The target is the divalent-cation tolerance protein CutA from Thermococcus sp.

Target sequence: MEMILVYTTFPDMETARRIVGELVKKRIIACANLREHDALYIENGDVVEREEIGALIKTEVGKWKELKEEIRRMHPYKTPLLMRIDVDRVNHEYIEWMEKVLG

Starting nanobody, numbered sequentially along the chain: QVQLQESGGGLVQAGGSLRLSCAASGSISYIYRMGWYRQAPGKQRELVAAIFNDGSAEYANSVKGRFTISRDNAANTVYLQMNSLKPEDTAVYYCNVIISSGPPRLTSYWGQGTQVTVSS

Folding the sequences together gives this model.
């Protein structure tokens, strides 16, 4: 198993829990960490701030294509961030757990 | 800008049926959620039903089993089939559409409302 992390964001916790919950239920992801954060970006020439929920998703490389398709289908944003980070090393016990939950 | 056009309200006897529709038009990039809220005199506006971009739906407990929400994505239109209507369903029904124009931006649009009156 080759572990990957995937980062995406949601507009609120209710949305994040609903979508991430479906991904866990379908065994597309092993788990995700959800955190509140502020997003800063330019809107009409000004820096604006919006609260968002960051989702740090833990899964394996073989789930990547299916994860992209499900996020595209369910995500509230037209162009959601879906950033994949390949994991170089992880403790063996965690990989064993992930293999059990991803089936 | 986005405009919402509601139709299908009116007067109906208890036990009857009505079908509401709401068509969204204008600068529509991506519709995340469409739904119906209602407001009876002296009460706060409450969610009746919502349907998401993936086709899943949520209903208020008071309407489960009697109301069905659906959407036509090609027409940007949401429907509310209201069966077994009761006098307590009497309210102004508002269409609500949530549109994403880019991350992290969601914008909510509201219809002008359509009256539903259920007589005993």
């Amino acid at each position: 198993m080759e572990m990957i992390l995937v980062y995406t964001t949601f507009p609120d916790m209710e949305t994040a829990r609903r979508i991430v919950g479906e991904l866990v239920k379908k065994r597309i992801i092993a788990c995700a960490n959800l955190r509140e954060h502020d997003a800063l970006y330019i809107e009409n020439g000004d820096v604006v701030e919006r609260e968002e929920i960051g989702a740090l998703i833990k899964t394996e490389v073989g789930k990547w294509k299916e994860l992209k398709e499900e996020i595209r289908r369910m995500h509230p944003y037209k162009t959601p961030l879906l950033m994949r980070i390949d994991v170089d090393r992880v403790n063996h016990e965690y990989i064993e757990w992930m293999e059990k939950v991803l089936g | 800008q986005v405009q919402l056009q509601e139709s299908g309200g009116g007067l109906v006897q208890a036990g009857g049926s009505l079908r509401l529709s709401c068509a969204a038009s204008g600068s529509i990039s991506y519709i995340y959620r469409m739904g119906w809220y209602r407001q009876a005199p002296g009460k706060q506006r409450e969610l009746v039903a919502a349907i998401f971009n993936d086709g899943s739906a949520e209903y208020a407990n008071s309407v489960k089993g009697r109301f069905t929400i659906s959407r036509d994505n090609a027409a940007n239109t949401v429907y509310l089939q209201m069966n077994s209507l009761k006098p307590e369903d009497t309210a102004v029904y508002y269409c609500n559409v949530i549109i994403s124009s880019g991350p992290p931006r969601l914008t909510s649009y509201w219809g002008q409302g359509t009256q539903v009156t259920v007589s005993s």

Every structure and binding effect here is computed, and none is measured.

Would Y30R, D54E and P104R together tighten or loosen the nanobody's grip on the target? Tighten it, the prediction says. In CDR1, Y30 hydrogen-bonds to the backbone of the target's H75 and lies along P76, Y77 and K78. Arginine, rich in hydrogen-bond donors, extends that bonding to the backbone of P76 and Y77. In CDR2, the longer E54 stays against the target's R73 and M74 but moves its salt bridge from R73 to R18. In CDR3, R104 keeps proline's contact with the target's Y41 and Y77, gives up E52, and bonds through its backbone to R50. No single mutation can take the credit, and all three go into the current lead.

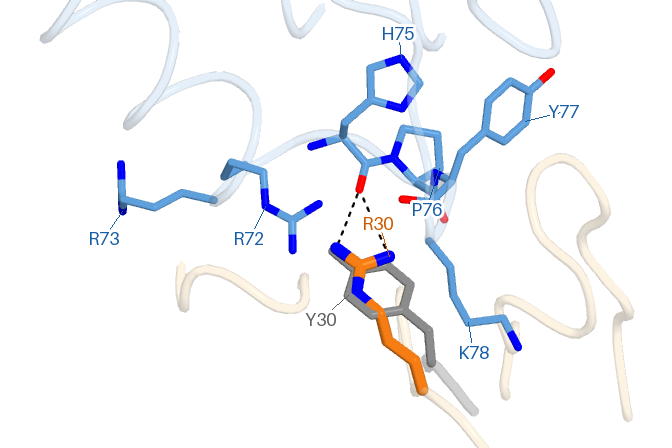
Y30R beside the target's H75, P76, Y77 and K78, with the old side chain gray, the new one orange and target residues blue. Only one of the repeated predictions is pictured each time, with dashes for its possible hydrogen bonds; a bond that most other predictions lack is treated as absent in the text.

Would S100L be expected to raise or lower binding relative to the current lead? Raise it, most likely. In CDR3, S100 hydrogen-bonds to the backbone of the target's P76 and touches K78, whereas leucine settles against Y77. Covering an aromatic ring with a nonpolar side chain seems to be worth more than the lost polar bond. L100 is carried forward.

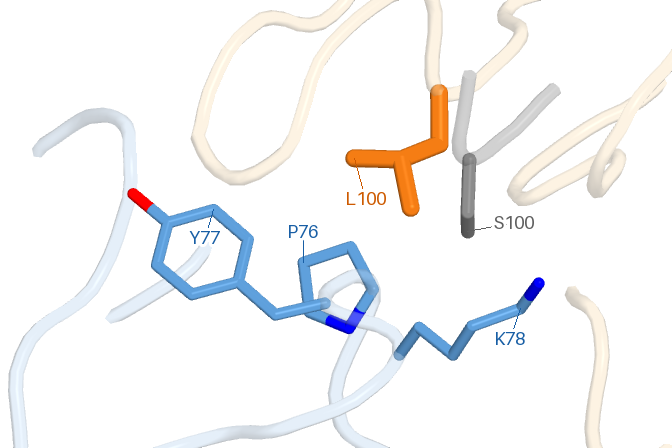
S100L with the target's P76, Y77 and K78.

Is binding impaired by P103S? Not at all; it is predicted to improve. The CDR3 proline only grazes the target's Y77, while serine makes a backbone hydrogen bond to E43, and the binder's R105 loses its salt bridge to that glutamate. Replacing proline frees a backbone NH and relaxes the loop, which may explain the gain. S103 joins the current lead.

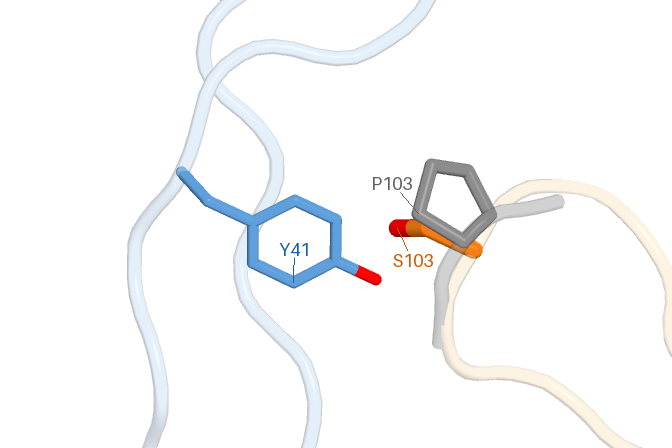
P103S near the target's Y41.

Consider L100I. Does it raise, lower or preserve binding? It lowers predicted binding sharply. Isoleucine meets the target's P76 in place of Y77, and the binder's R30 loses both its contact with Y77 and its bond to the H75 backbone. Although the two side chains are isomers, isoleucine branches closer to the main chain, so shape probably matters here as well as hydrophobicity. L100 stays.

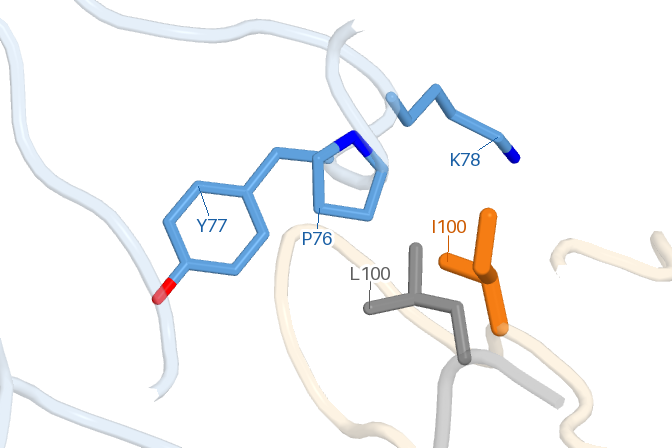
L100I with the target's P76, Y77 and K78.

Does N53D make the binder stick better? No, computed binding is far worse. In CDR2, N53 hydrogen-bonds to the backbone of the target's M74 and H75. The mutant cannot be placed reliably on the target, so its contacts are unknown. Aspartate may bring a negative charge up against backbone carbonyl oxygens, with nothing to offset it. The current lead keeps N53.

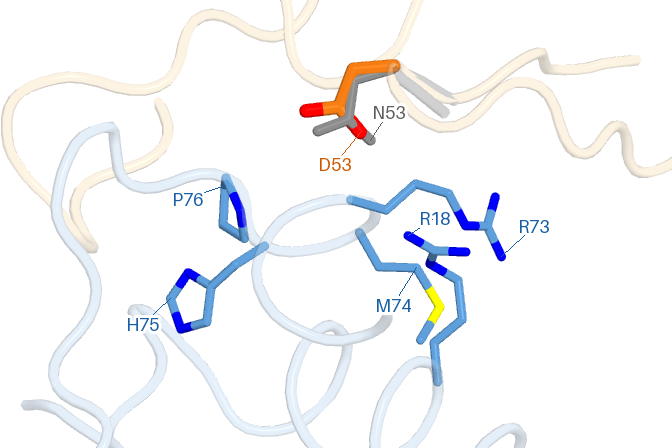
N53D laid onto the earlier design's pose, near the target's R73, M74 and H75.

Would R105W tighten or loosen the grip? Neither, according to the prediction. The CDR3 arginine rests against the target's R50, one positive charge beside another. Tryptophan removes that pairing and touches both R50 and E43, and the binder's S103 gains a hydrogen bond to E43. These apparent advantages bring no clear gain, so R105 remains.

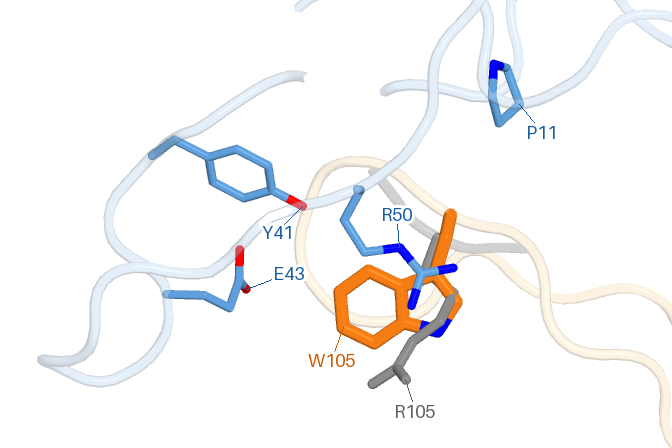
R105W with the target's E43 and R50.

Should we expect F52V to raise or lower binding? Lower it, and by a wide margin. The CDR2 phenylalanine lies against R18 on a target helix, where an aromatic face suits arginine's flat, charged end. Valine loses that contact and only brushes R73 and M74. The binder's R33 now comes up against R18, bringing like charges together, and R30 loses part of its hold on the target's H75 to Y77 loop. The ring appears to support the surrounding interface too, and F52 is kept.

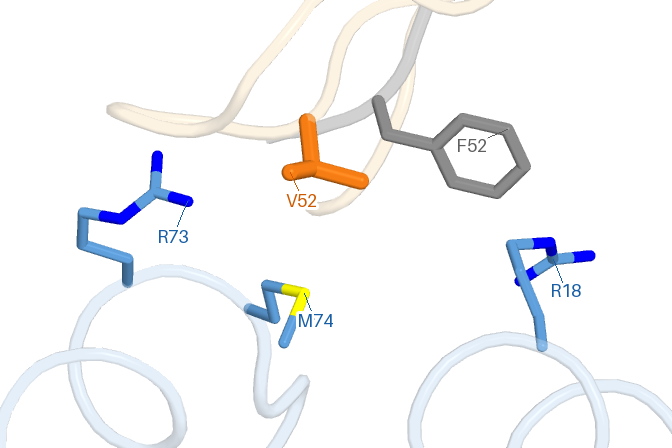
F52V with the target's R18, R73 and M74.

Is binding impaired by Y32N, L100V and S103I together? Yes, severely, in the prediction. In the current lead, Y32 of CDR1 touches the target's T15 and P76 and hydrogen-bonds to R18, L100 covers Y77, and the S103 backbone bonds to E43. The mutant yields no trustworthy complex. Shortening the side chains at 32 and 100 could strip away useful contact, but the blame cannot be divided among the three mutations, and none is kept.

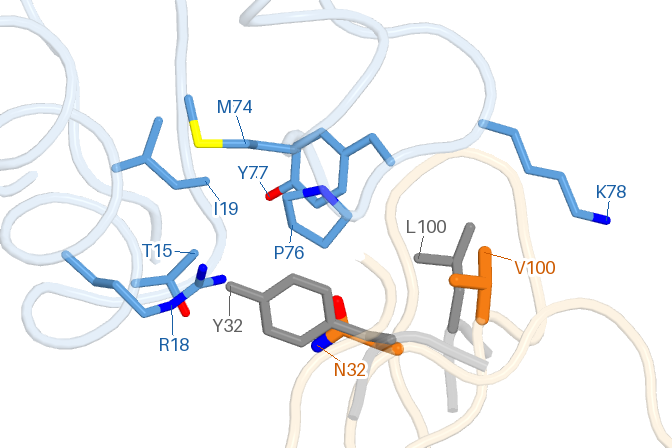
Y32N and L100V with the target's T15, R18, P76 and Y77.

Now take N53I. Does it raise, lower or preserve binding? It raises predicted binding. Isoleucine gives up asparagine's hydrogen bonds to the backbone of the target's M74 and H75 and nestles against M74 instead. Those bonds are evidently dispensable, perhaps because they do little more than replace bonds to water. Alongside N53D, this suggests a site that welcomes a nonpolar group and resists a negative charge. I53 enters the current lead.

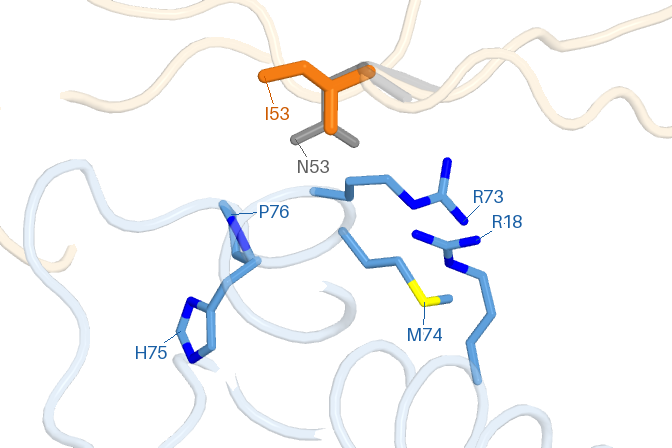
N53I with the target's M74 and H75.

Does F52E help the binder stick? No, it is predicted to bind far less well. Glutamate could in principle pair with the target's R18, which the phenylalanine lies against, but the mutant finds no dependable position on the target. As with valine, the likely cost is the loss of a broad nonpolar face, which an opposite charge does not make good. F52 stays.

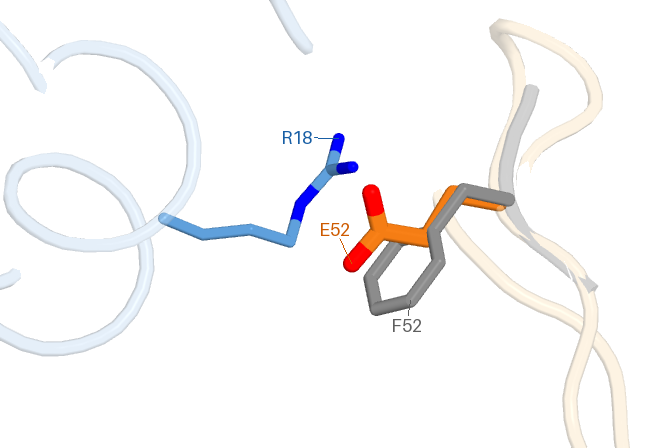
F52E laid onto the earlier design's pose, beside the target's R18.

Would R30L tighten or loosen the grip? Loosen it greatly, as modelled. R30 hydrogen-bonds to the backbone of the target's H75, P76 and Y77 and also leans on Y77. Leucine's side chain can donate no hydrogen bonds and makes only glancing contact with P76 and K78. This stretch of target backbone seems to need a long polar partner, and R30 is retained.

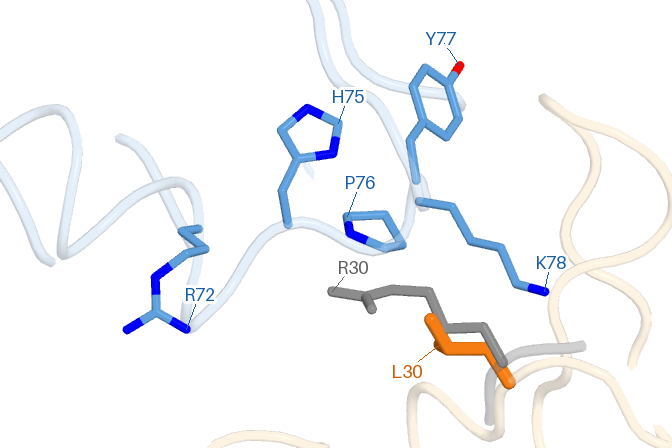
R30L with the target's H75, P76, Y77 and K78.

Would Y32V, G102I and R104D together be expected to raise or lower binding? Lower it, and steeply. In the current lead, Y32 spans the target's T15, R18 and P76, and G102 just reaches E43. R104 lies against Y41 and Y77 and by now forms a salt bridge with the target's E52. The mutant's placement is too uncertain to read contacts from. A lost ring, a crowded loop or an aspartate facing a glutamate could each be responsible, and all three mutations are dropped.

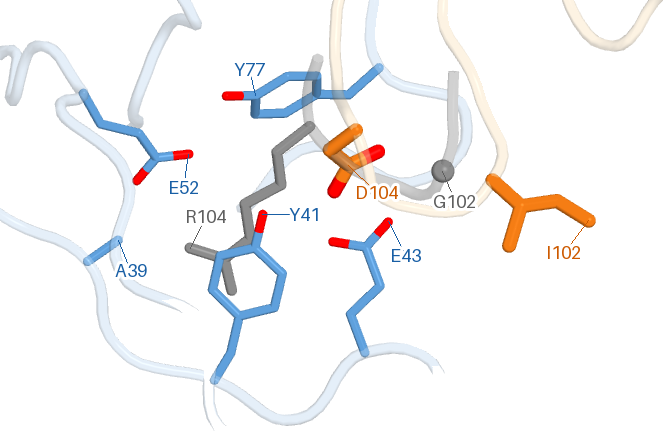
R104D and G102I laid onto the earlier design's pose, near the target's Y41, E43, E52 and Y77.

Is binding impaired by L106F? Yes, the computed loss is large. At this CDR3 position, leucine and phenylalanine both touch the target's P11 and P76, and the binder's R105 even moves away from the like charge of R50. The contacts do not explain the result, though the larger, stiffer ring may fit poorly against the prolines. L106 remains.

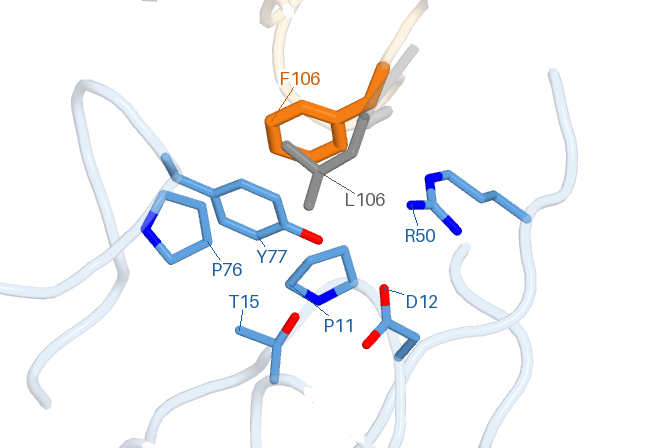
L106F with the target's P11 and P76.

What about R105F: does it raise, lower or preserve binding? It preserves it, by this prediction. Phenylalanine rests on the target's R50 as arginine does, without the positive charge. Since neither aromatic replacement helps, the neighboring charges probably cost little. The current lead keeps R105.

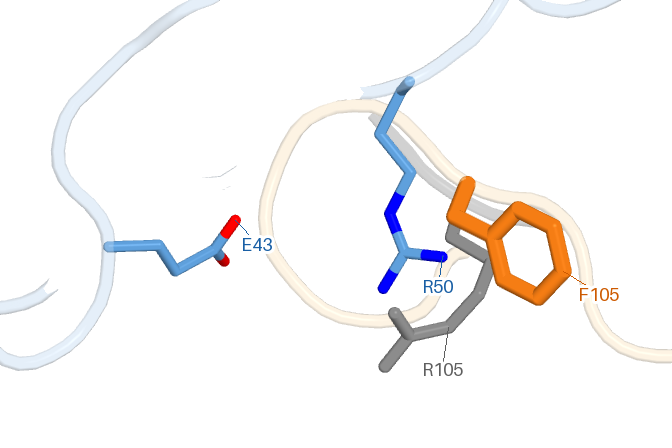
R105F with the target's E43 and R50.

Does S103Y make the binder stick better? No, predicted binding stays roughly where it was. In the current lead, serine now only skims the target's Y41 and Y77. Tyrosine makes fuller contact with Y41, to no clear benefit. Such different side chains faring alike suggests that the earlier gain here came mainly from removing proline. S103 stays.

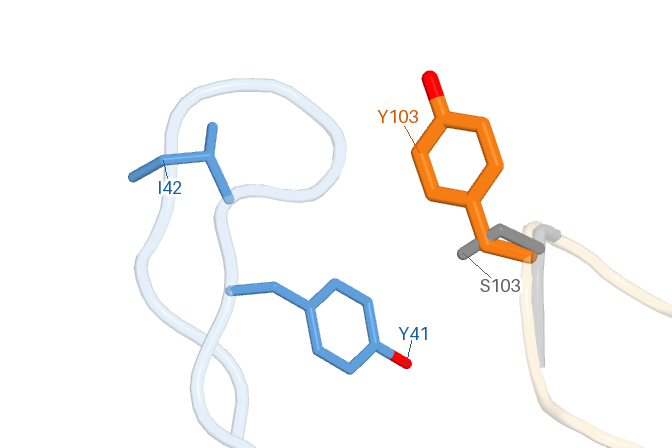
S103Y with the target's Y41 and I42.

Would F52L tighten or loosen the grip? Loosen it, in the prediction, though the loss is milder than those seen with valine and glutamate. Leucine still lies against the target's R18, as phenylalanine does. Nonpolar bulk thus seems to do part of the job, while a flat aromatic face does it better. F52 is kept.

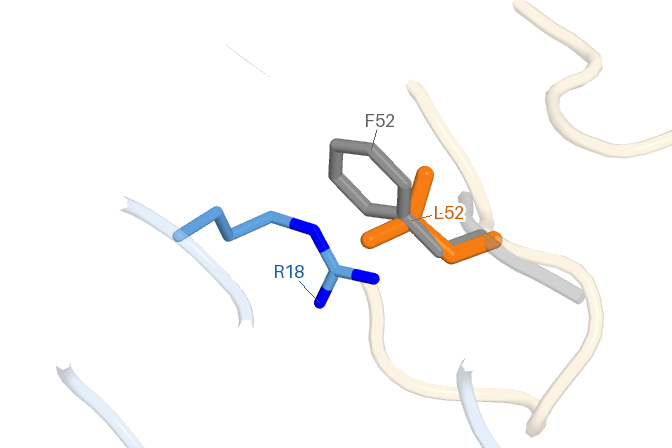
F52L beside the target's R18.

Should F52V, G102S and S103E together raise or lower binding? They are expected to lower it a great deal. S102 gains a hydrogen bond to the target's E43, which glycine hardly reaches, and E103, like serine, makes only faint contacts. V52 again abandons the target's R18, which also loses its bonds to the binder's Y32 and E54 and ends up near the positive R33. F52V is very damaging alone and could account for the loss, so the other two mutations cannot be judged. None is carried forward.

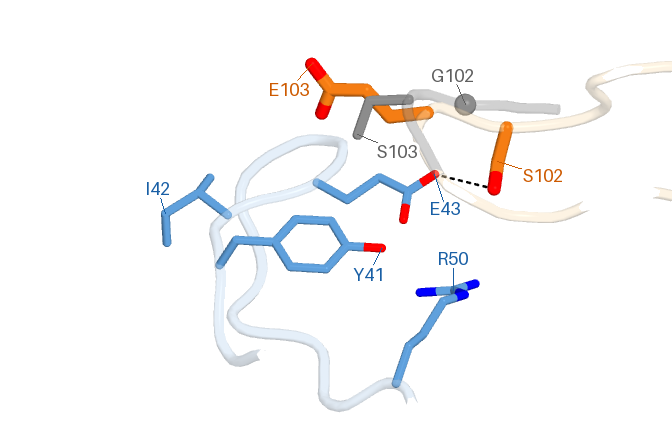
S103E and G102S with the target's Y41, I42, E43 and R50.

The best design overall is therefore the lead reached with N53I, carrying Y30R, N53I, D54E, S100L, P103S and P104R. It is predicted to bind far better than the starting nanobody, and its interface is modelled with confidence.

Final sequence: QVQLQESGGGLVQAGGSLRLSCAASGSISRIYRMGWYRQAPGKQRELVAAIFIEGSAEYANSVKGRFTISRDNAANTVYLQMNSLKPEDTAVYYCNVIILSGSRRLTSYWGQGTQVTVSS

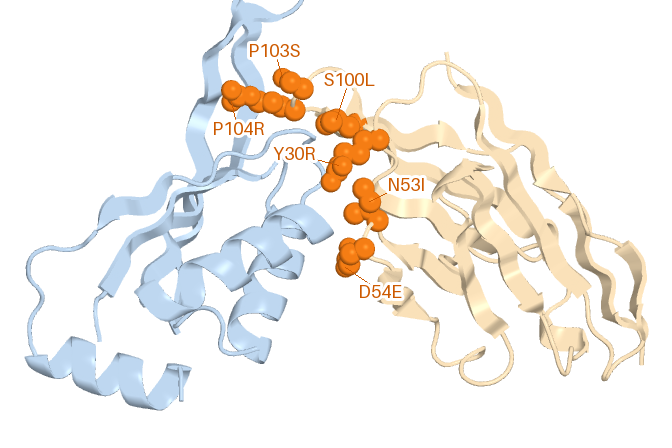
The whole final complex, with the target pale blue, the binder pale orange and the side chains that differ from the start as orange spheres.

So what does CutA want from a binder? Along the target's H75 to Y77 loop, the predictions favor a long hydrogen-bond donor for the backbone, supplied by R30, and well-shaped nonpolar partners, with L100 against Y77 and L106 against P11 and P76. Around the target's R18 they favor an aromatic ring at binder position 52, and the neighboring helix's M74 suits a nonpolar side chain such as I53.

The best design also holds R18 with a hydrogen bond from Y32 and a salt bridge from E54, while R104 reaches the target's Y41, Y77 and E52, although none of these three binder residues is tested alone. Position 103 accepts serine or tyrosine, and 105 accepts arginine or an aromatic ring.

The predictions argue against leucine at 30, a smaller or acidic residue at 52, aspartate at 53 and proline at 103. They also warn against assuming that nonpolar side chains are interchangeable, since isoleucine at 100 and phenylalanine at 106 each cost a great deal of computed binding.